Building a minibinder for a strand-and-helix site, step by step

The problem at this site is that one small surface makes three chemical demands. An exposed strand (I5 to Q10) offers backbone groups that want hydrogen-bonding partners. Beside it lies a greasy, aromatic patch formed by I8, L97 and W100. Around both sit charges: basic R6, R14 and R96, and acidic D103 and D106. A binder has to satisfy all three at once.

The target is the N-sulphoglucosamine sulphohydrolase C-terminal domain-containing protein from Bilateria. All structures and outcomes here come from computer models; no effect has been checked in the laboratory.

Target sequence: MYYPIRSIHQGAYRLLHNLHYLMPFPIDQDFYVSPTFQDLLNNTLAGRPTGWFKTLQQYYYRDRWELFDLRSDPEETVNLAGDPALAPVLESLRDRLVKWQWDTGDPWVCGPDAVLEDKLEPHCRPLYNGL

The starting design is a 63-residue minibinder. Its strand 2 runs along the target's strand, and its strand 1 and helix 1 also reach the site.

Starting design: GVNVRPIVRMRDGDEEFELEEIYHDVTRREARRLARELRRRNAPLWGEDEETYPYKIELRLDN

This is the structural model for those sequences.
């Protein structure tokens, strides 16, 4: 399953754009059947401690935008994207990421709800469906 | 399969930053194809004459 992610890392901060955030994060069948993952699953279903940095919910369902401070949070467990004190950091990184996506013709620059079309006259075309 | 991060290292004056595309559970062949495609997309920007430009493209592998 394709789960497009675009990311920028500068200094201590890493900003991620999870373009298919409404879908559960994919899992490798070999990892799913592993003793390690099965222990996580069984402990979670039983309500027991798992020892992992993230819950199963956090693994499968990620926010659209994630901002991490890798100096204090190297395991990327606390999403800072909603912290108003960091809004200028987020905006600066997002602007750089988006500029690069435009400059290189990345179809996902218009995502999640649109795609970049037309090499000669670039524009975003909505991925609308009749929900 | 492997998890791969094709990375573009960027320079903007004295600042540096990294741009990443993240792919999960891909073959080694697909990982190499993705790296070549990323180089192709960045090729028009490759150069010292621009204010902000890519200067290195690499592939990092994750567990």
């Amino acid at each position: 399953m394709y789960y497009p992610i675009r990311s920028i890392h500068q200094g201590a901060y890493r900003l991620l754009h999870n373009l298919h955030y409404l879908m559960p994060f994919p899992i490798d069948q070999d990892f799913y059947v592993s003793p390690t993952f099965q222990d996580l699953l069984n402990n979670t279903l039983a309500g027991r401690p798992t020892g992992w940095f993230k819950t199963l919910q956090q693994y499968y369902y990620r926010d659209r935008w994630e901002l991490f401070d890798l100096r204090s949070d190297p395991e990327e467990t606390v999403n800072l994207a909603g912290d108003p004190a960091l809004a200028p950091v987020l905006e600066s990184l997002r602007d750089r990421l988006v500029k690069w996506q435009w400059d290189t013709g990345d179809p996902w620059v218009c995502g999640p709800d649109a795609v970049l079309e037309d090499k000669l006259e670039p524009h975003c075309r909505p991925l609308y469906n009749g929900l | 399969g492997v998890n791969v991060r094709p990375i573009v290292r960027m320079r903007d004056g004295d600042e540096e930053f990294e741009l990443e595309e993240i792919y999960h559970d891909v073959t080694r062949r697909e990982a190499r194809r993705l790296a070549r495609e990323l180089r192709r997309r960045n090729a028009p920007l490759w150069g010292e004459d621009e204010e902000t430009y890519p200067y290195k493209i690499e592939l990092r592998l994750d567990n």

Each step tries one or more changes on the best design so far. Changes are carried forward only if the prediction improves; otherwise they are dropped.

Problem 1: F17 and E21 both sit on the binder's strand 2. What happens with F17R + E21K?

Solution 1: The pair is predicted to be severely damaging, and the model no longer places the binder reliably. Before, F17 rests against the target's I8, Q10 and R96, while E21 forms a salt bridge with R6 and touches W100. Both changes bring positive charge towards basic residues, so repulsion is a likely reason.

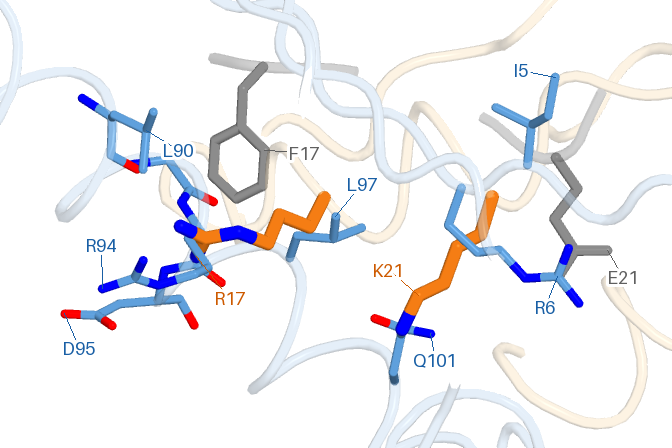
Close-up of F17R and E21K laid onto the earlier design's pose, with the old side chains gray, the new ones orange and target residues including I5, R6 and R94 blue. Each close-up shows one of several predicted models, with close polar atoms joined by dashes; the text goes by what most predictions agree on, which may be fewer bonds.

Problem 2: L19 is on strand 2 and Y53 on strand 3, away from the target. Does L19F + Y53H help?

Solution 2: Predicted affinity is lower. F19 keeps L19's contacts with I8, L97 and W100 and adds R96, and Y23 gains a hydrogen bond to R6. However, the salt bridge from E15 to R96 disappears, which may be part of the cost. Position 53 touches nothing in either version.

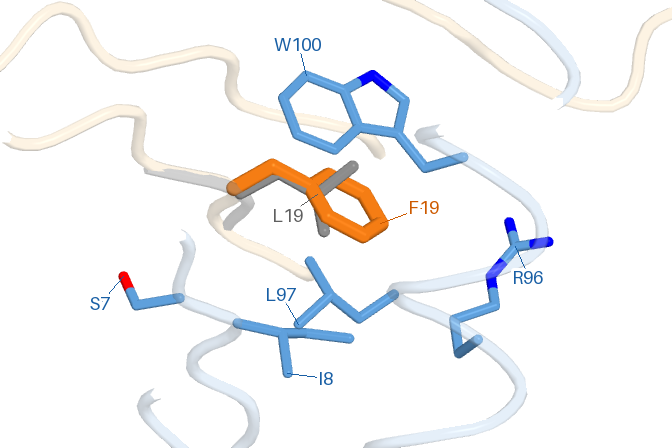
Close-up of L19F with the target's S7, I8, R96, L97 and W100.

Problem 3: D12 is on strand 1 and E20 on strand 2. Can the design take D12N + E20W?

Solution 3: No, this step is predicted to be highly damaging, with no dependable placement of the binder. D12 had a salt bridge with the target's R96, and E20 had one with R14 plus hydrogen bonds to S7. Both changes remove a negative charge that faces an arginine, which probably hurts.

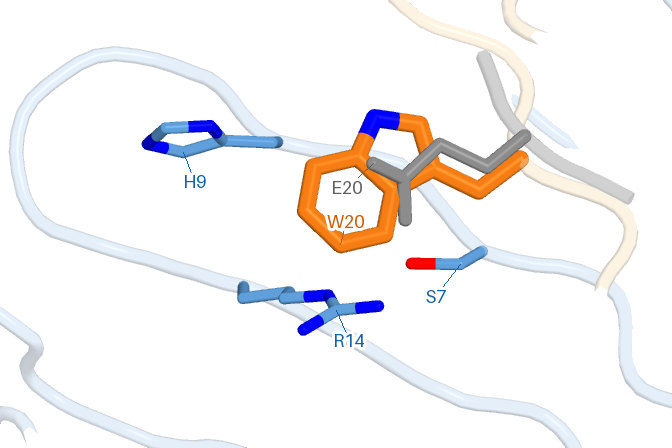
Close-up of E20W laid onto the earlier design's pose, with the target's S7, H9 and R14.

Problem 4: E18 and D25 lie towards opposite ends of strand 2. What does E18A + D25Q do?

Solution 4: The variant is predicted to bind more weakly, and its placement becomes uncertain. In the best design so far, E18 pairs backbone to backbone with the target's H9, while D25 sits against D28, a like charge. Easing that repulsion does not rescue the pair; the contacts do not show which change costs more.

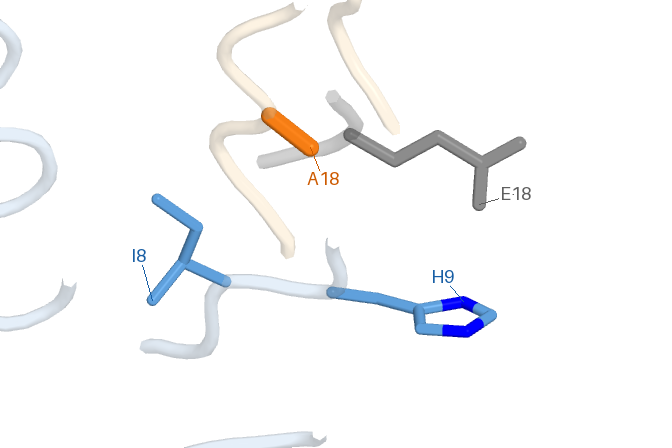
Close-up of E18A laid onto the earlier design's pose, with the target's I8 and H9.

Problem 5: G1 is in the loop at the start of the chain, near D25. Is G1Y + D25N an improvement?

Solution 5: It is predicted to be damaging, again without a trustworthy placement. G1 only grazes the target's D28, and D25 lies close to that same residue. Removing D25's charge should ease repulsion, yet no benefit appears, and the contacts leave the result unexplained.

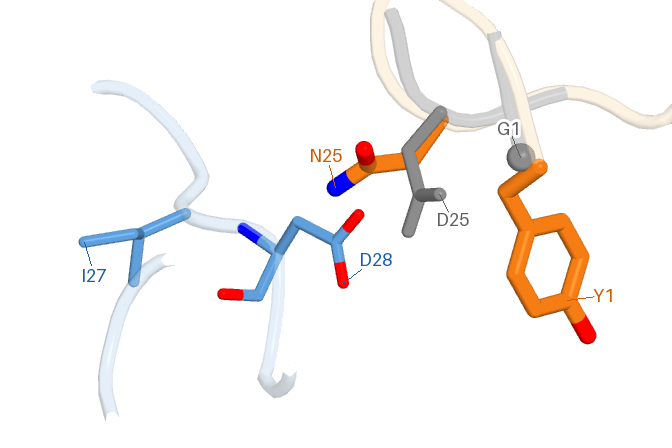
Close-up of G1Y and D25N laid onto the earlier design's pose, with the target's I27 and D28.

Problem 6: R5 is on strand 1, E16 and E21 on strand 2. How does R5D + E16N + E21D fare?

Solution 6: Predicted affinity drops. The binder shifts on the target: N16 takes up the backbone pairing with H9 that E18 loses. D21 keeps its salt bridge with R6 and gains a hydrogen bond to Y2, but no longer reaches W100, perhaps because aspartate is shorter. D5 ends up without a steady partner, where R5 had sat near the like-charged R14.

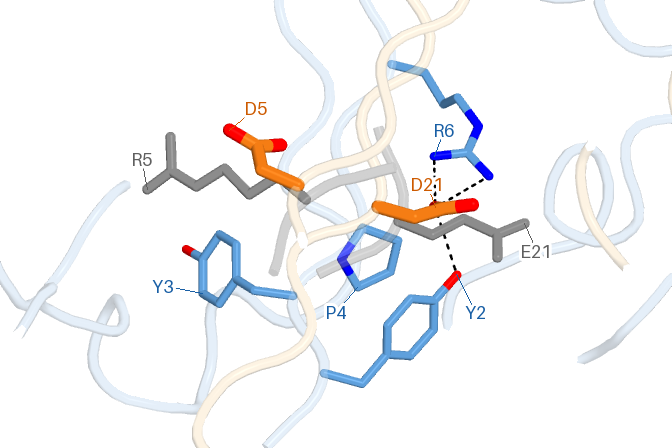
Close-up of R5D and E21D, the old binder laid onto the new pose, with the target's Y2, Y3, P4 and R6.

Problem 7: L19F returns, now with two helix 1 changes. What does L19F + L38T + P44H give?

Solution 7: This variant is predicted to bind more tightly, so all three changes carry forward. F19 touches I8, R96, L97 and W100. T38 gives up L38's contact with W100. H44, where proline touched nothing, hydrogen-bonds to the backbone of D103 and rests on T104; a polar side chain plausibly suits that spot. Y23 also gains a hydrogen bond to R6. The three changes arrive together, so none can claim the credit.

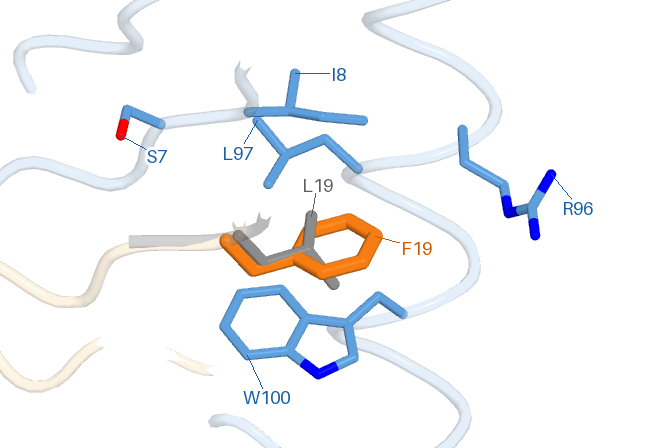
Close-up of L19F with the target's S7, I8, R96, L97 and W100.

Problem 8: P6 is on strand 1 and faces no target residue. Does P6I + E21D + T38Q matter?

Solution 8: The set is predicted to be tolerated, with no real gain, so it is dropped. D21 keeps the salt bridge with R6 but loses W100, while Q38 only brushes W100. N42's hydrogen bond to W100 and H44's contact with T104 also go. Keeping the acid at position 21 may help the design hold steady.

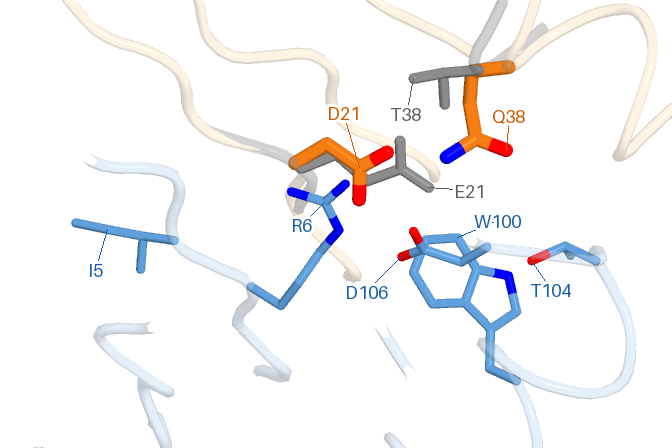
Close-up of E21D and T38Q with the target's I5, R6, W100, T104 and D106.

Problem 9: D12 is on strand 1, E15 on strand 2 and L45 on helix 1. What follows from D12E + E15P + L45D?

Solution 9: The outcome is predicted to be severely damaging, and the binder loses its reliable placement. D12 had a salt bridge with R96, E15 lay loosely near Q10 and R96, and L45 lightly touched T104. D12E keeps the charge, so lost charge at position 12 cannot be the explanation; the culprit among the three remains unknown.

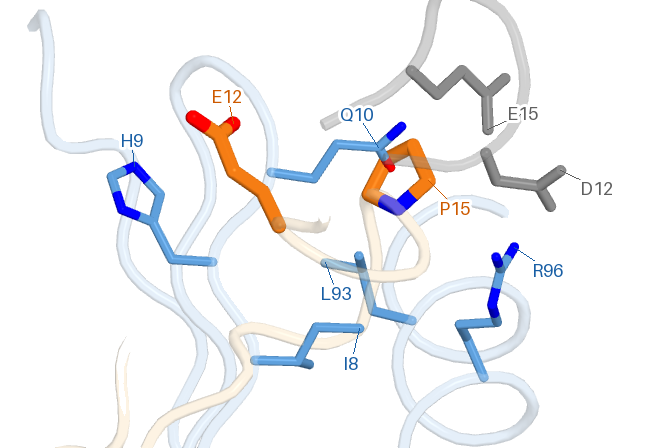
Close-up of D12E and E15P laid onto the earlier design's pose, with target residues including H9, Q10 and R96.

Problem 10: What if the aromatic on strand 2 and an arginine on helix 1 both become polar and neutral, as F17N + R41Q?

Solution 10: Predicted affinity is far lower, and no placement can be trusted. F17 had covered I8, Q10 and R96; R41 had touched T104 and D106, despite sitting near the like-charged R6. Asparagine is smaller and more polar than phenylalanine, so it likely covers I8 poorly.

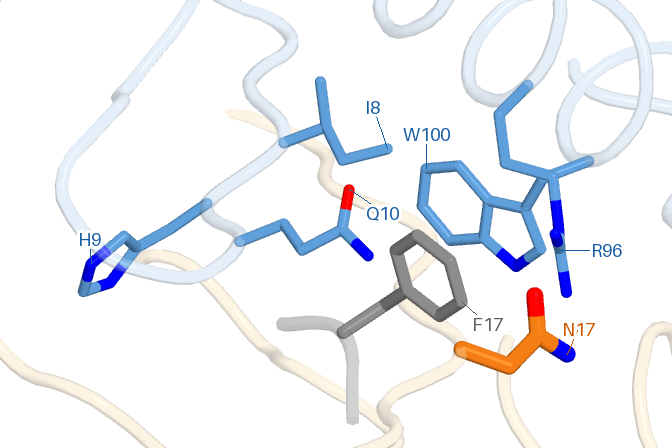
Close-up of F17N laid onto the earlier design's pose, with the target's I8, H9, Q10, R96 and W100.

Problem 11: Can the design accept E15T + Y23H on strand 2 with R41L on helix 1?

Solution 11: It is predicted to be badly damaging, with the binder no longer settled at the site. Y23 had touched Y2 and P4 and hydrogen-bonded to R6, and R41 had lain against T104 and D106. Leucine cannot offer D106 a positive charge, which may contribute.

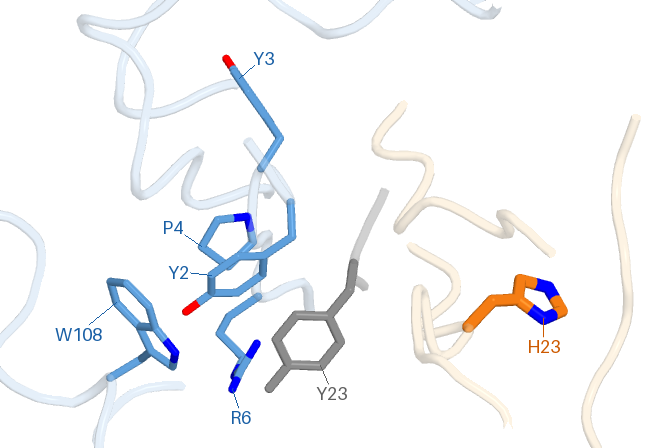
Close-up of Y23H laid onto the earlier design's pose, with the target's Y2, Y3, P4, R6 and W108.

Problem 12: R9 is on strand 1, E16 and V26 on strand 2. Is R9H + E16P + V26I harmless?

Solution 12: Far from it: the variant is predicted to bind much more weakly. Yet position 9 touches nothing before or after, and position 16 merely skims H9 and Q10 throughout. I26 holds Y2 more loosely than V26 did, and H24 loses its hydrogen bond to the backbone of Y3 and its contact with I5. These modest losses hardly account for so large a fall.

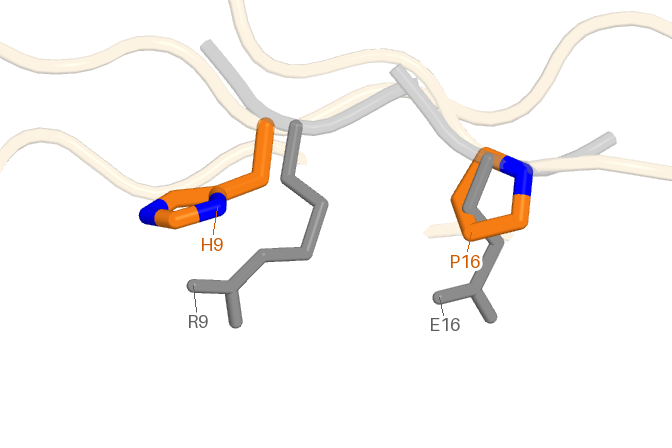
Close-up of R9H and E16P, where no target residue is close enough to be drawn.

Problem 13: F19Y adds one hydroxyl on strand 2. How does it fare with R41H on helix 1?

Solution 13: F19Y + R41H is predicted to be strongly damaging, and the binder's placement becomes unreliable. F19 had lain against I8, R96, L97 and W100, while R41 had met T104 and D106. Tyrosine's extra polar group may fit poorly in greasy surroundings, though R41H could equally be responsible.

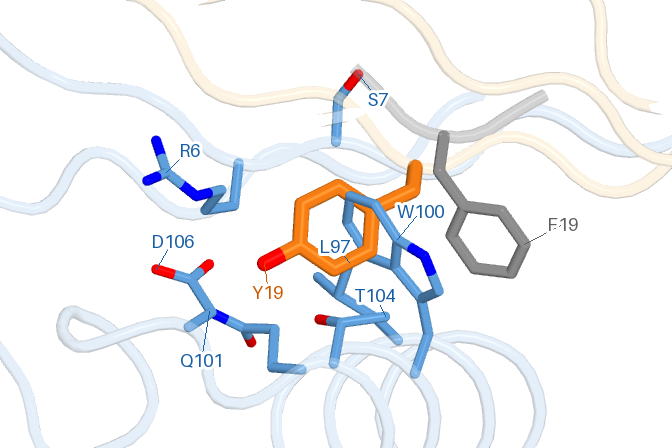
Close-up of F19Y laid onto the earlier design's pose, with target residues including L97, W100 and T104.

Problem 14: What does trading charge for neutral side chains do, in R5Y + D12Q + E21M?

Solution 14: Predicted affinity falls steeply. Q12 swaps the salt bridge with R96 for a hydrogen bond to W100. M21 still touches R6 and W100 but has no salt bridge with R6, and Y5 finds no partner. R41 gains a hydrogen bond to the backbone of G105, yet H24 loses its bonds at Y2 and Y3. Losing two acids that faced arginines is a probable cause.

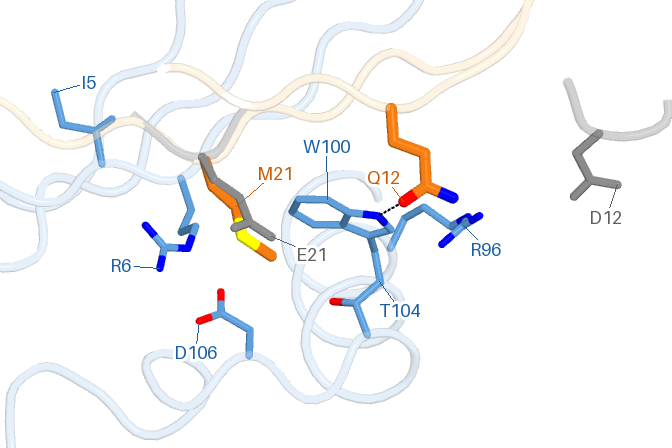
Close-up of D12Q and E21M with target residues including R6, R96, W100 and D106.

Problem 15: W46 is in a loop and P54 on strand 3, neither touching the target. Can W46F + P54A change anything?

Solution 15: Yes, the pair is predicted to be advantageous, and both changes carry forward. Neither new residue meets the target. Elsewhere, E18's side chain gains a hydrogen bond to H9 and rests against it, while V8 loses W100. The effect must be indirect, and the contacts do not reveal how it arises.

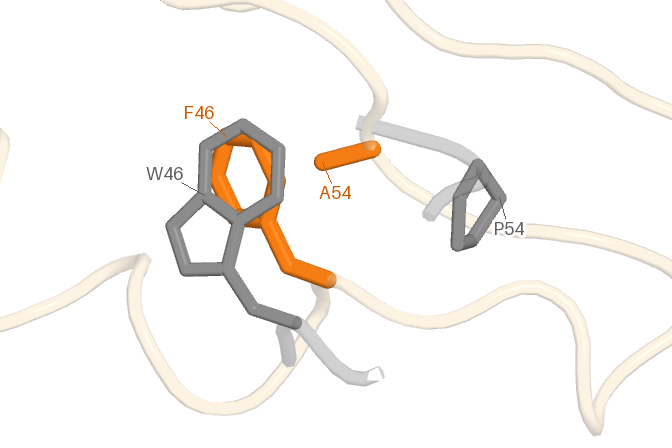
Close-up of W46F and P54A, where no target residue is close enough to be drawn.

Problem 16: Do R9Y on strand 1 and D49E in a loop affect binding?

Solution 16: R9Y + D49E is predicted to be tolerated, leaving affinity about level, so the best design so far stands. Neither position touches the target before or after. E18 keeps its hydrogen bonds to H9 but rests against it less closely.

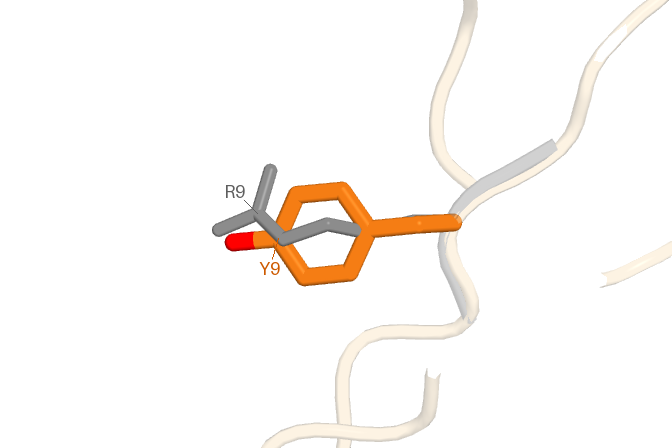
Close-up of R9Y, where no target residue is close enough to be drawn.

Problem 17: E21 is on strand 2, E30 and L45 on helix 1. What comes of E21N + E30V + L45W?

Solution 17: This step is predicted to be severely damaging, with no dependable placement. E21 had touched R6 and W100, L45 had rested on T104, and E30 had no contact. Asparagine lacks the negative charge that suits R6, and tryptophan may be too bulky beside T104; the step cannot separate the two.

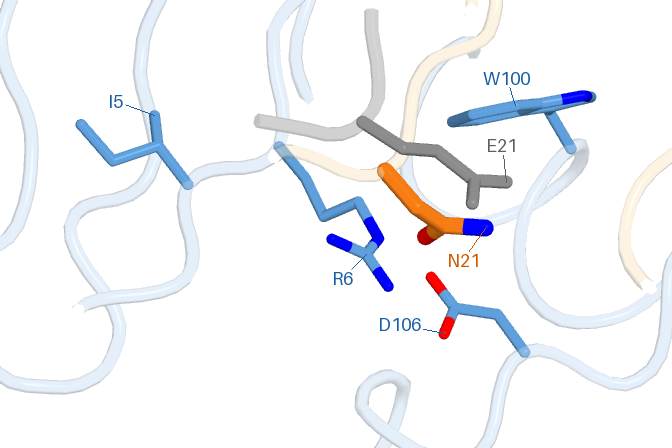
Close-up of E21N laid onto the earlier design's pose, with the target's I5, R6, W100 and D106.

Problem 18: Does E18 need its side chain? Consider E18V + R33K, the second on helix 1.

Solution 18: The variant is predicted to bind more weakly. V18 keeps the backbone pairing with H9 but loses the side chain's hydrogen bond and contact. Position 33 touches nothing either way, so the loss of E18's polar group is the likelier cause.

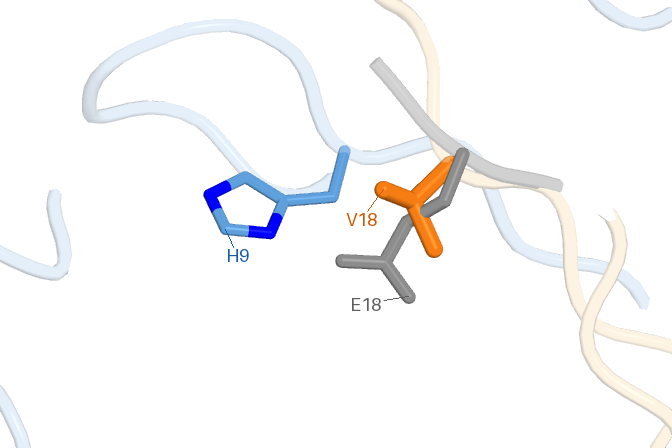
Close-up of E18V with the target's H9.

Problem 19: Proline often disturbs strands. What do E16P on strand 2 and E48P in a loop do?

Solution 19: E16P + E48P is predicted to be tolerated, with affinity essentially unchanged, and it is not carried forward. Neither position touches the target. D12 gains contact with R96, while E18's side chain loses its hydrogen bond to H9 and R41 moves off D106. These small shifts may roughly cancel.

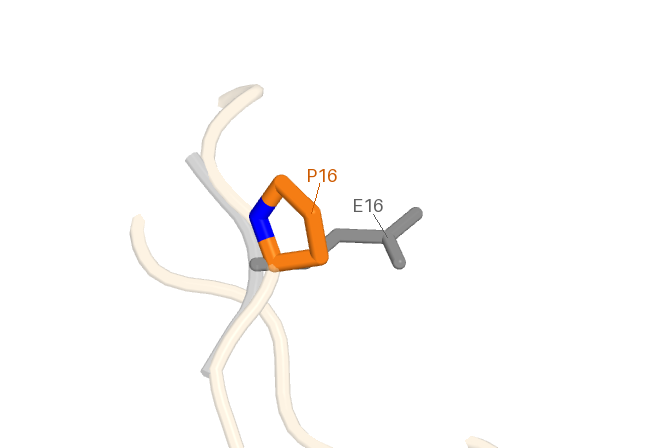
Close-up of E16P, where no target residue is close enough to be drawn.

The overall best is therefore the design from step 15, carrying L19F + L38T + P44H + W46F + P54A. Its predicted affinity is far higher than the starting design's.

Final design: GVNVRPIVRMRDGDEEFEFEEIYHDVTRREARRLARETRRRNAHLFGEDEETYAYKIELRLDN

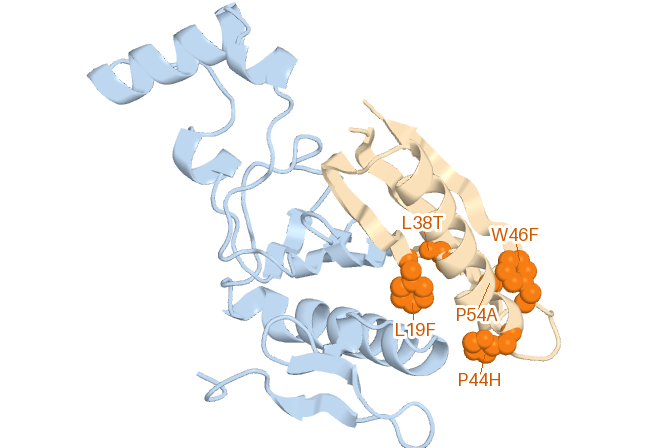
The whole final complex, with the target pale blue, the binder pale orange and the side chains that differ from the start shown as orange spheres.

What does this target want from a binder? The predictions favor a strand that pairs with the target's I5, S7 and H9, as the binder's I22, E20 and E18 do. At position 17 they favor a phenylalanine against I8; arginine and asparagine both appear in failed combinations. Position 19 also suits a greasy side chain: phenylalanine features in the best design, although it also appears in a weaker one.

Acids belong opposite the arginines: D12 near R96, E20 near R14 and E21 near R6. At position 21, lysine, methionine and asparagine all come with large losses, while aspartate is tolerated once and weaker once. Even D12E falls within a failed set, so charge alone is not enough. E18 does best with its polar side chain beside H9.

On helix 1, the predictions favor keeping R41 near D106, L45 on T104 and H44 at the backbone of D103. Avoid placing positive charge against R6 or R96, and avoid aspartate or tryptophan at position 45. Most of these changes were tried together, so each lesson about a single position remains provisional. Finally, residues far from the target still deserve attention, since W46F + P54A improves the prediction without touching it.